The target is the bacterial regulatory protein MgsR.

Target sequence: MKFYGYKKCGTCRKAMKWLDEKNIAYDFIDITEQPPKQVELKKALAAGYQINDLFNKSGGQYRELNMKEQLPTMSPKEALKLLTGNGYLVKRPLCLDGANVTVGFNAVAYEETWG

Starting nanobody, numbered sequentially along the chain: QVQLQESGGGLVQAGGSLRLSCAASGYISSIFMMGWYRQAPGKEREFVAGIFNVGVTGYADSVKGRFTISRDNAKNTVYLQMNSLKPEDTAVYYCAARVLPGGDLYLYWGQGTQVTVSS

Structure prediction before any mutation:
């Protein structure tokens, strides 16, 4: 399992605690240094997430870049290009193993996908 | 250490057009986004349009379809083509640069250029 996260993120710590308690192994990747590839973000879309769900809406950069106003004027392809270029904009944690993907932390979704 | 110089403001009748320019100088290689903001008297400064280093553009809903942001990389200059201008577009227009060193965004402003749209 790839785990794209940020150690200062409370949601990421919660997700790692859940995985550790279940003895589930993961490879931690700092999303701010290595943003997800376009193919990985497209796997999240294929899993049923919407393009807006892939953005870190509570993040400082999302606010400072006026993403709430700009994002509705972009195509999904344009939005993916921004995410691959700036990991601070990506909703975290992002977890991938084969075709299985989760975006953010939700205990029900984690039980269904990783449990 | 980014300097921004706006130009192209002025007085125009409603329905008219203006083109604003913003020339960037200094440490411009780390600019992530350049954009335009505006401030009308007695109102807060609001976002108008942005262009990212990767070429993606975005707009405030109030200007989409009327305004177009573009860039000339050779001149390090960003343009705002403003068409179908309305009296409510009257404001001081500010160029801004968002610079991304080390994960923090820094913000640099130009001095502003007045746009006045008469009815």
């Amino acid at each position: 399992m790839k785990f794209y996260g940020y150690k200062k993120c409370g949601t990421c710590r919660k997700a790692m605690k859940w995985l550790d308690e279940k003895n589930i192994a993961y490879d931690f990747i700092d999303i701010t240094e290595q943003p997800p590839k376009q193919v990985e973000l497209k796997k999240a879309l294929a899993a049923g997430y919407q393009i807006n769900d892939l953005f870190n809406k509570s993040g400082g950069q999302y606010r400072e870049l006026n993403m709430k106003e700009q994002l509705p004027t972009m195509s999904p392809k344009e939005a993916l290009k921004l995410l691959t270029g700036n990991g601070y904009l990506v909703k975290r944690p992002l977890c991938l193993d084969g075709a299985n993907v989760t975006v953010g932390f939700n205990a029900v979704a984690y039980e269904e996908t990783w449990g | 250490q980014v300097q921004l110089q706006e130009s192209g403001g002025g007085l125009v009748q409603a329905g008219g057009s203006l083109r604003l320019s913003c020339a960037a100088s200094g440490y411009i290689s780390s600019i992530f986004m350049m954009g335009w903001y505006r401030q009308a008297p007695g109102k807060e400064r609001e976002f108008v349009a942005g262009i990212f280093n990767v070429g993606v553009t975005g707009y405030a809903d109030s200007v989409k379809g009327r305004f177009t942001i573009s860039r000339d990389n050779a001149k390090n200059t960003v343009y705002l083509q403003m068409n179908s201008l309305k009296p409510e577009d009257t404001a001081v227009y500010y160029c801004a640069a968002r610079v991304l060193p080390g994960g923090d965004l820094y913000l640099y402003w130009g001095q502003g250029t007045q746009v006045t749209v008469s009815s």

All structures and outcomes here come from computational prediction, and none is measured.

Q: What does Leu100→Ile, in the binder's CDR3, do to the starting design?

A: The candidate is predicted to bind far worse. Leu100 only grazes the target's Gln61 and Asn86, yet with isoleucine the prediction finds no reliable placement for the nanobody. Branching next to the backbone may disturb the loop's shape, though the contacts cannot confirm this. The starting design remains the parent, meaning the best design so far, from which each candidate is made and against which it is judged.

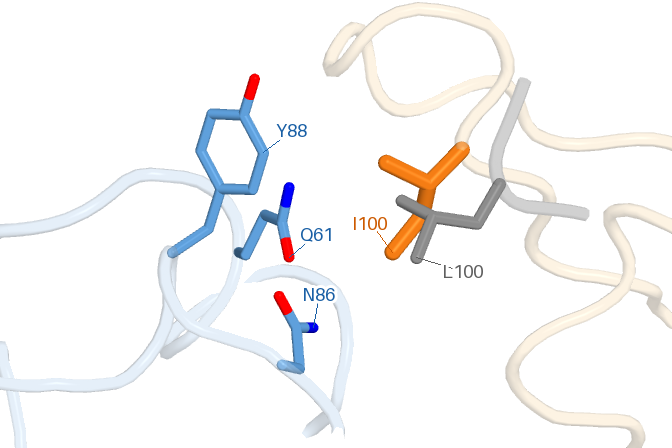
Leu100→Ile is shown with the old side chain in gray, the new one in orange, and target residues Gln61, Asn86 and Tyr88 in blue. Throughout, dashed lines are the polar contacts of just the one model drawn; the text goes by what most predictions agree on, which may be fewer bonds.

Q: How does Gly50→Leu in CDR2 fare?

A: It comes out far behind in the prediction and is dropped. Gly50 lies just within reach of the target's Gln70, while the leucine candidate has no dependable bound structure. Glycine has no side chain, so a plausible reading is that this spot lacks room for leucine.

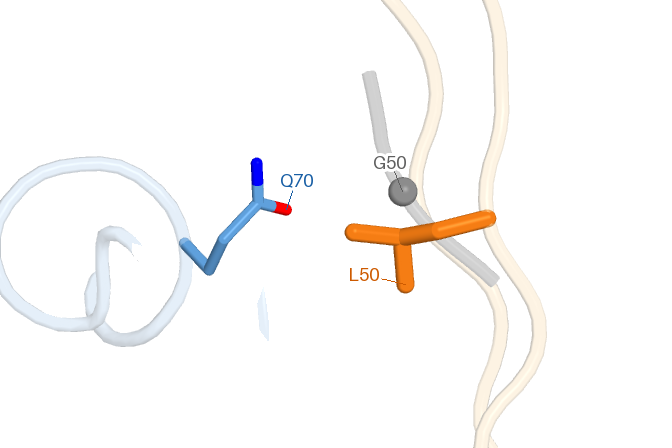
Gly50→Leu is shown beside the target's Gln70.

Q: What happens when Val54→Lys and Tyr59→Arg are made together in CDR2?

A: The pair is expected to reduce affinity sharply, and the parent stays. In the parent, Val54 brushes the target's Lys81 and Leu82, and the backbone of Tyr59 hydrogen-bonds to the target's Thr73. The candidate cannot be placed with confidence. A new positive charge near Lys81 could be repelled, but neither mutation can be blamed alone.

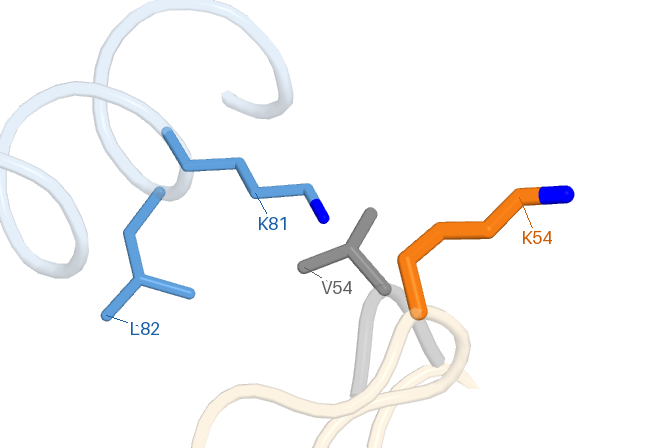
Val54→Lys is laid onto the parent's pose, next to target residues Lys81 and Leu82.

Q: What is the effect of Arg98→His in CDR3?

A: This candidate is predicted to bind better and becomes the parent. Arg98 rests against the target's Glu64 and Leu65 and hydrogen-bonds to the Glu64 backbone. His98 keeps only the contact with Leu65, so added contacts do not explain the gain. Perhaps a compact ring is less costly to hold in place than a long, flexible, charged side chain.

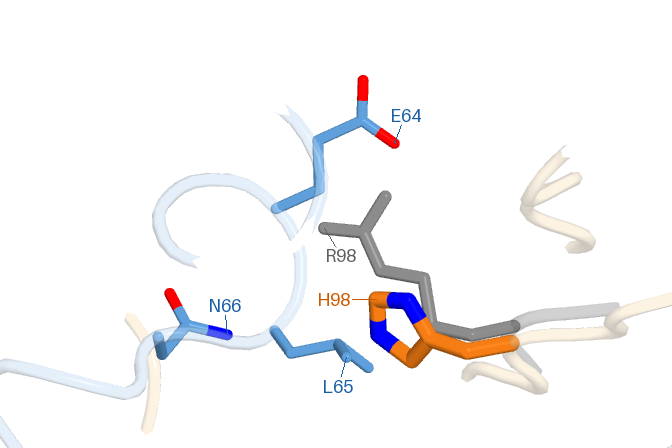
Arg98→His is shown with the target's Glu64, Leu65 and Asn66.

Q: How do Met34→Val in CDR1 and Leu107→Thr in CDR3 perform together?

A: They outperform the parent in silico, and both are carried forward. Leu107 has no lasting contact with the target, whereas the Thr107 hydroxyl can serve as a donor, and the residue hydrogen-bonds to the target's Glu64. Neither methionine nor valine at binder position 34 engages the target consistently. The new bond may help, but so may altered packing within the nanobody, and this candidate does not separate the two.

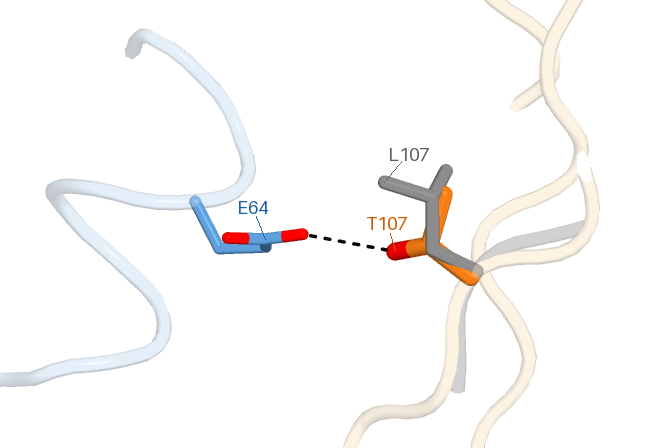
Leu107→Thr is shown beside the target's Glu64.

Q: What does Val54→Tyr do in CDR2?

A: It underperforms in silico by a wide margin and is set aside. Where valine only skims the target's Lys81 and Leu82, tyrosine presses against both and reaches Gly85. Elsewhere, the binder's Tyr37 gains contact with the target's Asn66, while its Phe32 loses the target's Leu89. These shifts suggest that making room for the ring nudges the whole binder into a poorer fit.

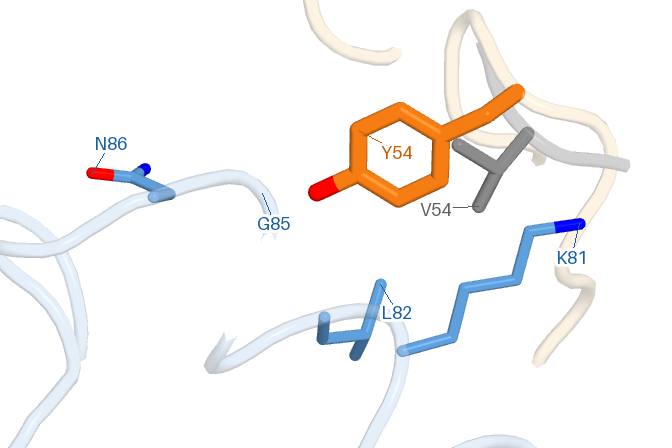
Val54→Tyr is shown with target residues Lys81, Leu82, Gly85 and Asn86.

Q: Where does a candidate with Val56→His and Tyr59→Leu, both in CDR2, land?

A: It lands far behind the parent in the prediction, so neither mutation is kept. Val56 sits against the target's Met74, Glu78 and Leu82. Histidine gives up Leu82, reaches Thr73, and hydrogen-bonds to Glu78 and the Gln70 backbone. Leu59 lacks the backbone bond that Tyr59 makes to the target's Thr73, and the binder's Lys64 also leaves Thr73.

The binder's Phe32 and Val54 pick up contact with Leu82, and Val54 with Lys81 too, evidently without making up the difference. A polar ring may suit the greasy Met74 and Leu82 surface poorly, although the losses at Thr73 could matter as much.

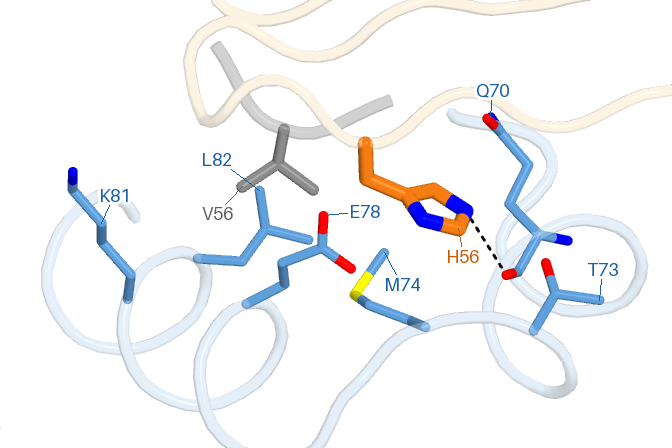
Val56→His is shown among the target's Gln70, Thr73, Met74, Glu78 and Leu82.

Q: What comes of adding a hydroxyl in CDR2 with Phe52→Tyr?

A: The candidate is predicted to bind much worse, and Phe52 stays. Phenylalanine nestles among the target's Met67, Gln70, Met74 and Leu82. Tyrosine hydrogen-bonds to Gln70 but loses both methionines, and the binder's Val56 comes away from Leu82. New hydrogen bonds also run from the binder's Val54 backbone to the target's Lys81, and from its Lys64 to the target's Thr73 backbone. The likely lesson is that this largely nonpolar patch accommodates a hydroxyl poorly, even when it finds a partner.

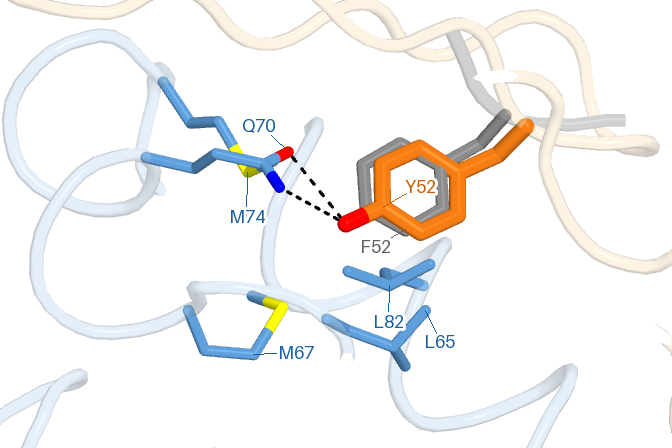
Phe52→Tyr is shown with target residues Met67, Gln70, Met74 and Leu82.

Q: How do Met33→Arg in CDR1 and Gly50→Ala in CDR2 compare with the parent?

A: Together they are expected to reduce affinity and are not retained. Met33 leans on the target's Leu65. Arginine keeps that contact and adds hydrogen bonds to the target's Asn66, Gln70 and Leu65 backbone, while Ala50, like glycine, hardly reaches Gln70. The binder's Tyr37 also gains contact with Asn66, and its Val54 backbone bonds to the target's Lys81.

Against that, the binder's Phe52 loses the target's Met67 and Met74, and its Phe32 loses Leu89. Trading nonpolar packing for polar bonds appears unfavorable here, though either mutation could be responsible.

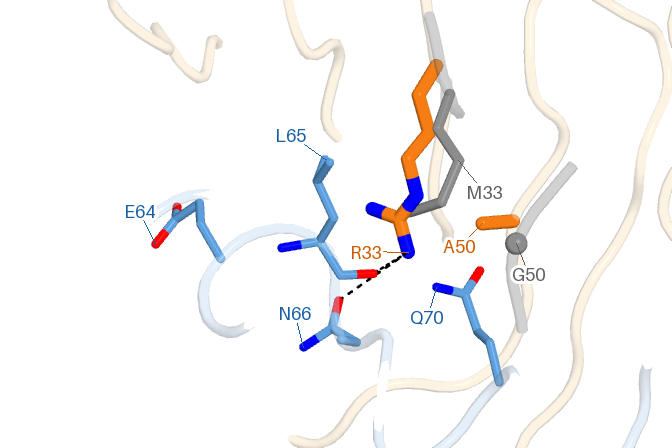
Met33→Arg and Gly50→Ala are shown with the target's Glu64, Leu65, Asn66 and Gln70.

Q: What is the result of Val54→Trp in CDR2?

A: Predicted binding is far worse, leaving the parent unchanged. Tryptophan turns valine's light touch on the target's Lys81 and Leu82 into full contact. The binder's Phe32 swaps the target's Leu89 for Leu82 and its Tyr37 gains Asn66, but its Phe52 loses Met67 and its Val56 loses Leu82. As with tyrosine at this position, a large ring seems to win its own contacts by unsettling its neighbors.

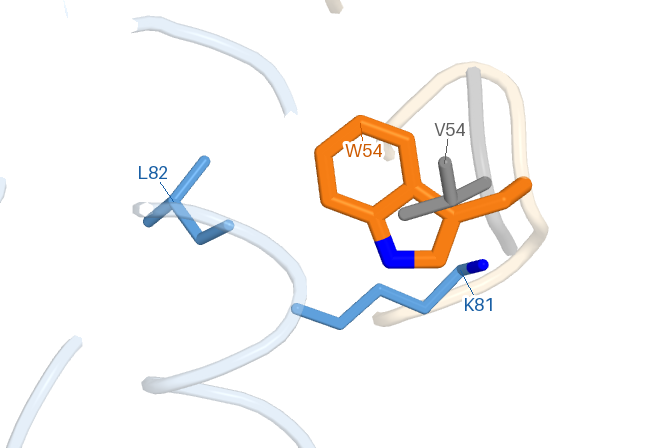
Val54→Trp is shown beside target residues Lys81 and Leu82.

Q: What does removing a hydroxyl with Tyr59→Phe do in CDR2?

A: The candidate comes out about level in the prediction, and the parent keeps Tyr59. Both residues hydrogen-bond to the target's Thr73 through their backbone, which is consistent with the hydroxyl contributing little.

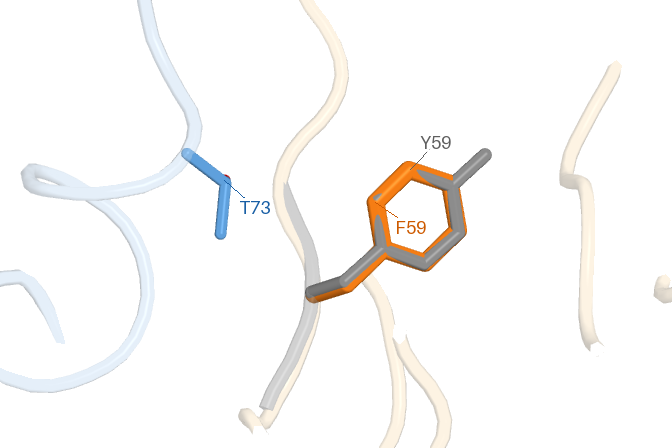
Tyr59→Phe is shown with the target's Thr73.

Q: How does Phe32→Tyr in CDR1 fare?

A: It is expected to enhance affinity, and this candidate becomes the parent. Phe32 lies against the target's Leu65, Asn86 and Leu89. Tyrosine lets go of Leu89, keeps the others and adds a hydrogen bond to Asn86. The binder's Val54 now settles against the target's Lys81 and bonds to it through the backbone, and its Tyr37 gains contact with Asn66, although its Thr107 loses the bond to Glu64. The hydroxyl probably suits this site because it meets a polar partner while the ring stays on Leu65.

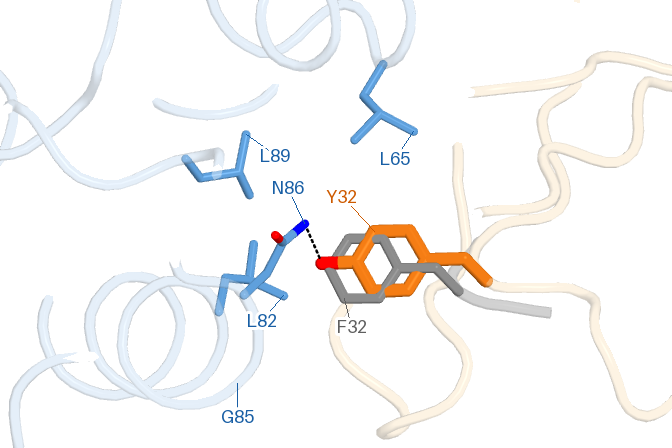
Phe32→Tyr is shown among target residues Leu65, Leu82, Gly85, Asn86 and Leu89.

Q: What happens with Tyr32→Phe in CDR1 alongside Val54→Thr in CDR2?

A: The candidate underperforms in silico, so Tyr32 and Val54 remain. Phe32 regains the target's Leu89 but cannot hydrogen-bond to Asn86. Thr54, close to valine in size but more polar, lacks the backbone bond to the target's Lys81 and only grazes that residue and Leu82. Undoing the tyrosine mutation could account for the decline, which leaves threonine's own effect uncertain.

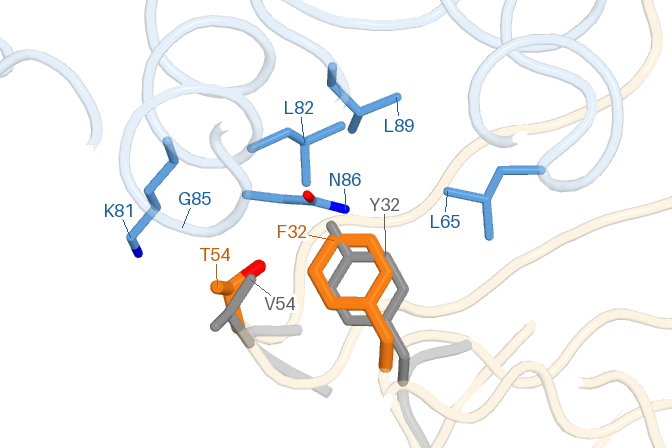
Tyr32→Phe and Val54→Thr are shown with the target's Leu65, Lys81, Leu82, Asn86 and Leu89.

Q: What do Val56→Arg in CDR2 and Leu100→Gln in CDR3 do in combination?

A: They put the candidate far behind in the prediction, and both are discarded. Arg56 keeps valine's contact with the target's Glu78 but abandons Met74 and Leu82. Gln100 loses leucine's faint contact with the target's Gln61 and Asn86, and the binder's Val54 loses its hold on Lys81. An opposite charge near Glu78 may be a poor substitute for nonpolar packing, but position 100 is sensitive on its own and could share the blame.

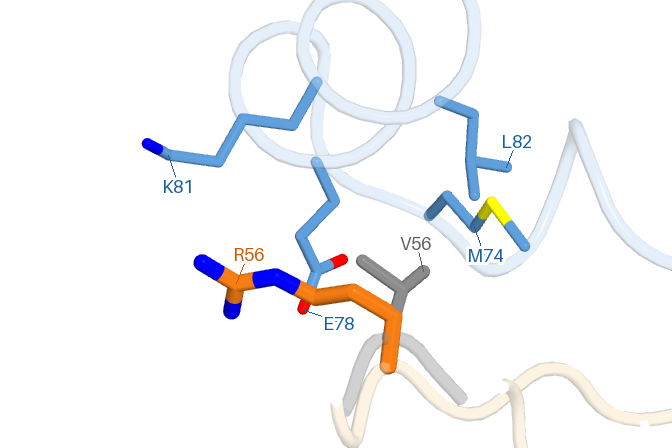
Val56→Arg is shown with target residues Met74, Glu78, Lys81 and Leu82.

Q: What is the effect of Tyr59→Glu in CDR2?

A: The candidate is predicted to bind worse and is not kept. The backbone bond to the target's Thr73 survives, so the contacts leave the decline unexplained. Since phenylalanine is tolerated here, either losing the ring or adding a negative charge may be the cause.

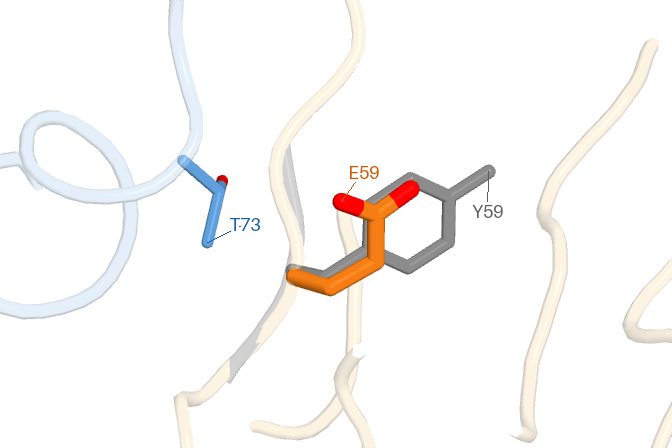
Tyr59→Glu is shown beside the target's Thr73.

Q: How does Phe52→Tyr in CDR2 behave in the parent that carries Tyr32?

A: It is again expected to reduce affinity greatly, and the parent stands. Here Phe52 contacts the target's Gln70, Met74 and Leu82. Tyrosine hydrogen-bonds to Gln70 and picks up Met67, but loses Met74. The binder's Tyr59 gains packing against the target's Thr73, while its Tyr37 loses packing against Asn66. Both Tyr52 candidates gain the Gln70 bond and lose Met74, which suggests that the hydroxyl draws the ring out of its preferred seat.

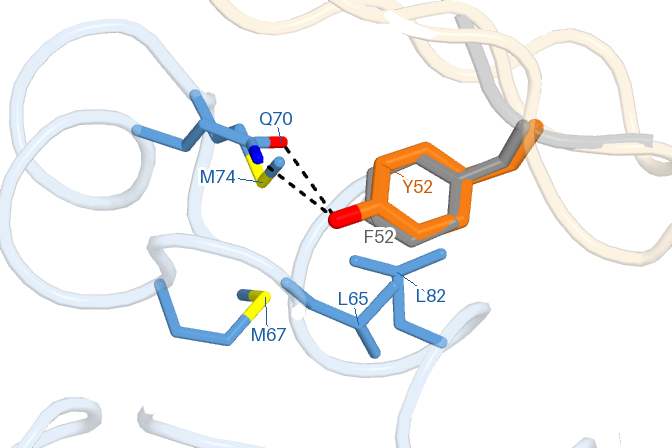
Phe52→Tyr is shown among the target's Leu65, Met67, Gln70, Met74 and Leu82.

The best design of the series carries Phe32→Tyr, Met34→Val, Arg98→His and Leu107→Thr. It is predicted to bind far better than the starting nanobody, and its interface is modelled with confidence.

Its sequence is: QVQLQESGGGLVQAGGSLRLSCAASGYISSIYMVGWYRQAPGKEREFVAGIFNVGVTGYADSVKGRFTISRDNAKNTVYLQMNSLKPEDTAVYYCAAHVLPGGDLYTYWGQGTQVTVSS

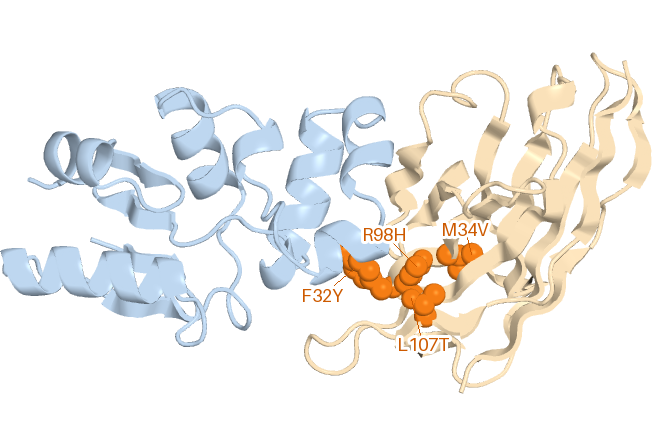
The whole final complex is shown with the target in pale blue, the binder in pale orange, and the side chains that differ from the start as orange spheres.

Against MgsR, the predictions favor a nonpolar center in CDR2, with the binder's Phe52 and compact Val56 covering the target's Met74 and Leu82, and a small residue such as Val54 beside the target's Lys81. They also favor surrounding the target's Leu65 with the binder's Tyr32, Met33, His98 and Leu105. Position 32 does better with a ring whose hydroxyl can reach the target's Asn86, and position 98 with histidine than with arginine.

Around this center, the binder's framework residues Tyr37 and Phe47 meet the target's Asn66, its Lys64 and Tyr59 backbone hold Thr73, and its Gly103 backbone bonds to Gln61. Either tyrosine or phenylalanine serves at binder position 59. Val34 and Thr107 are supported only as a pair, and neither holds a steady target contact in the final model.

In the binder, the predictions disfavor a hydroxyl on the ring at 52, large aromatics at 54, leucine at 50, glutamate at 59 and isoleucine at 100. Polar or charged residues at 56 and arginine at 33 also look unfavorable, though they appear only alongside other mutations. Overall, the predictions favor a new hydrogen bond only where the nonpolar packing on the target's Met74 and Leu82 survives it.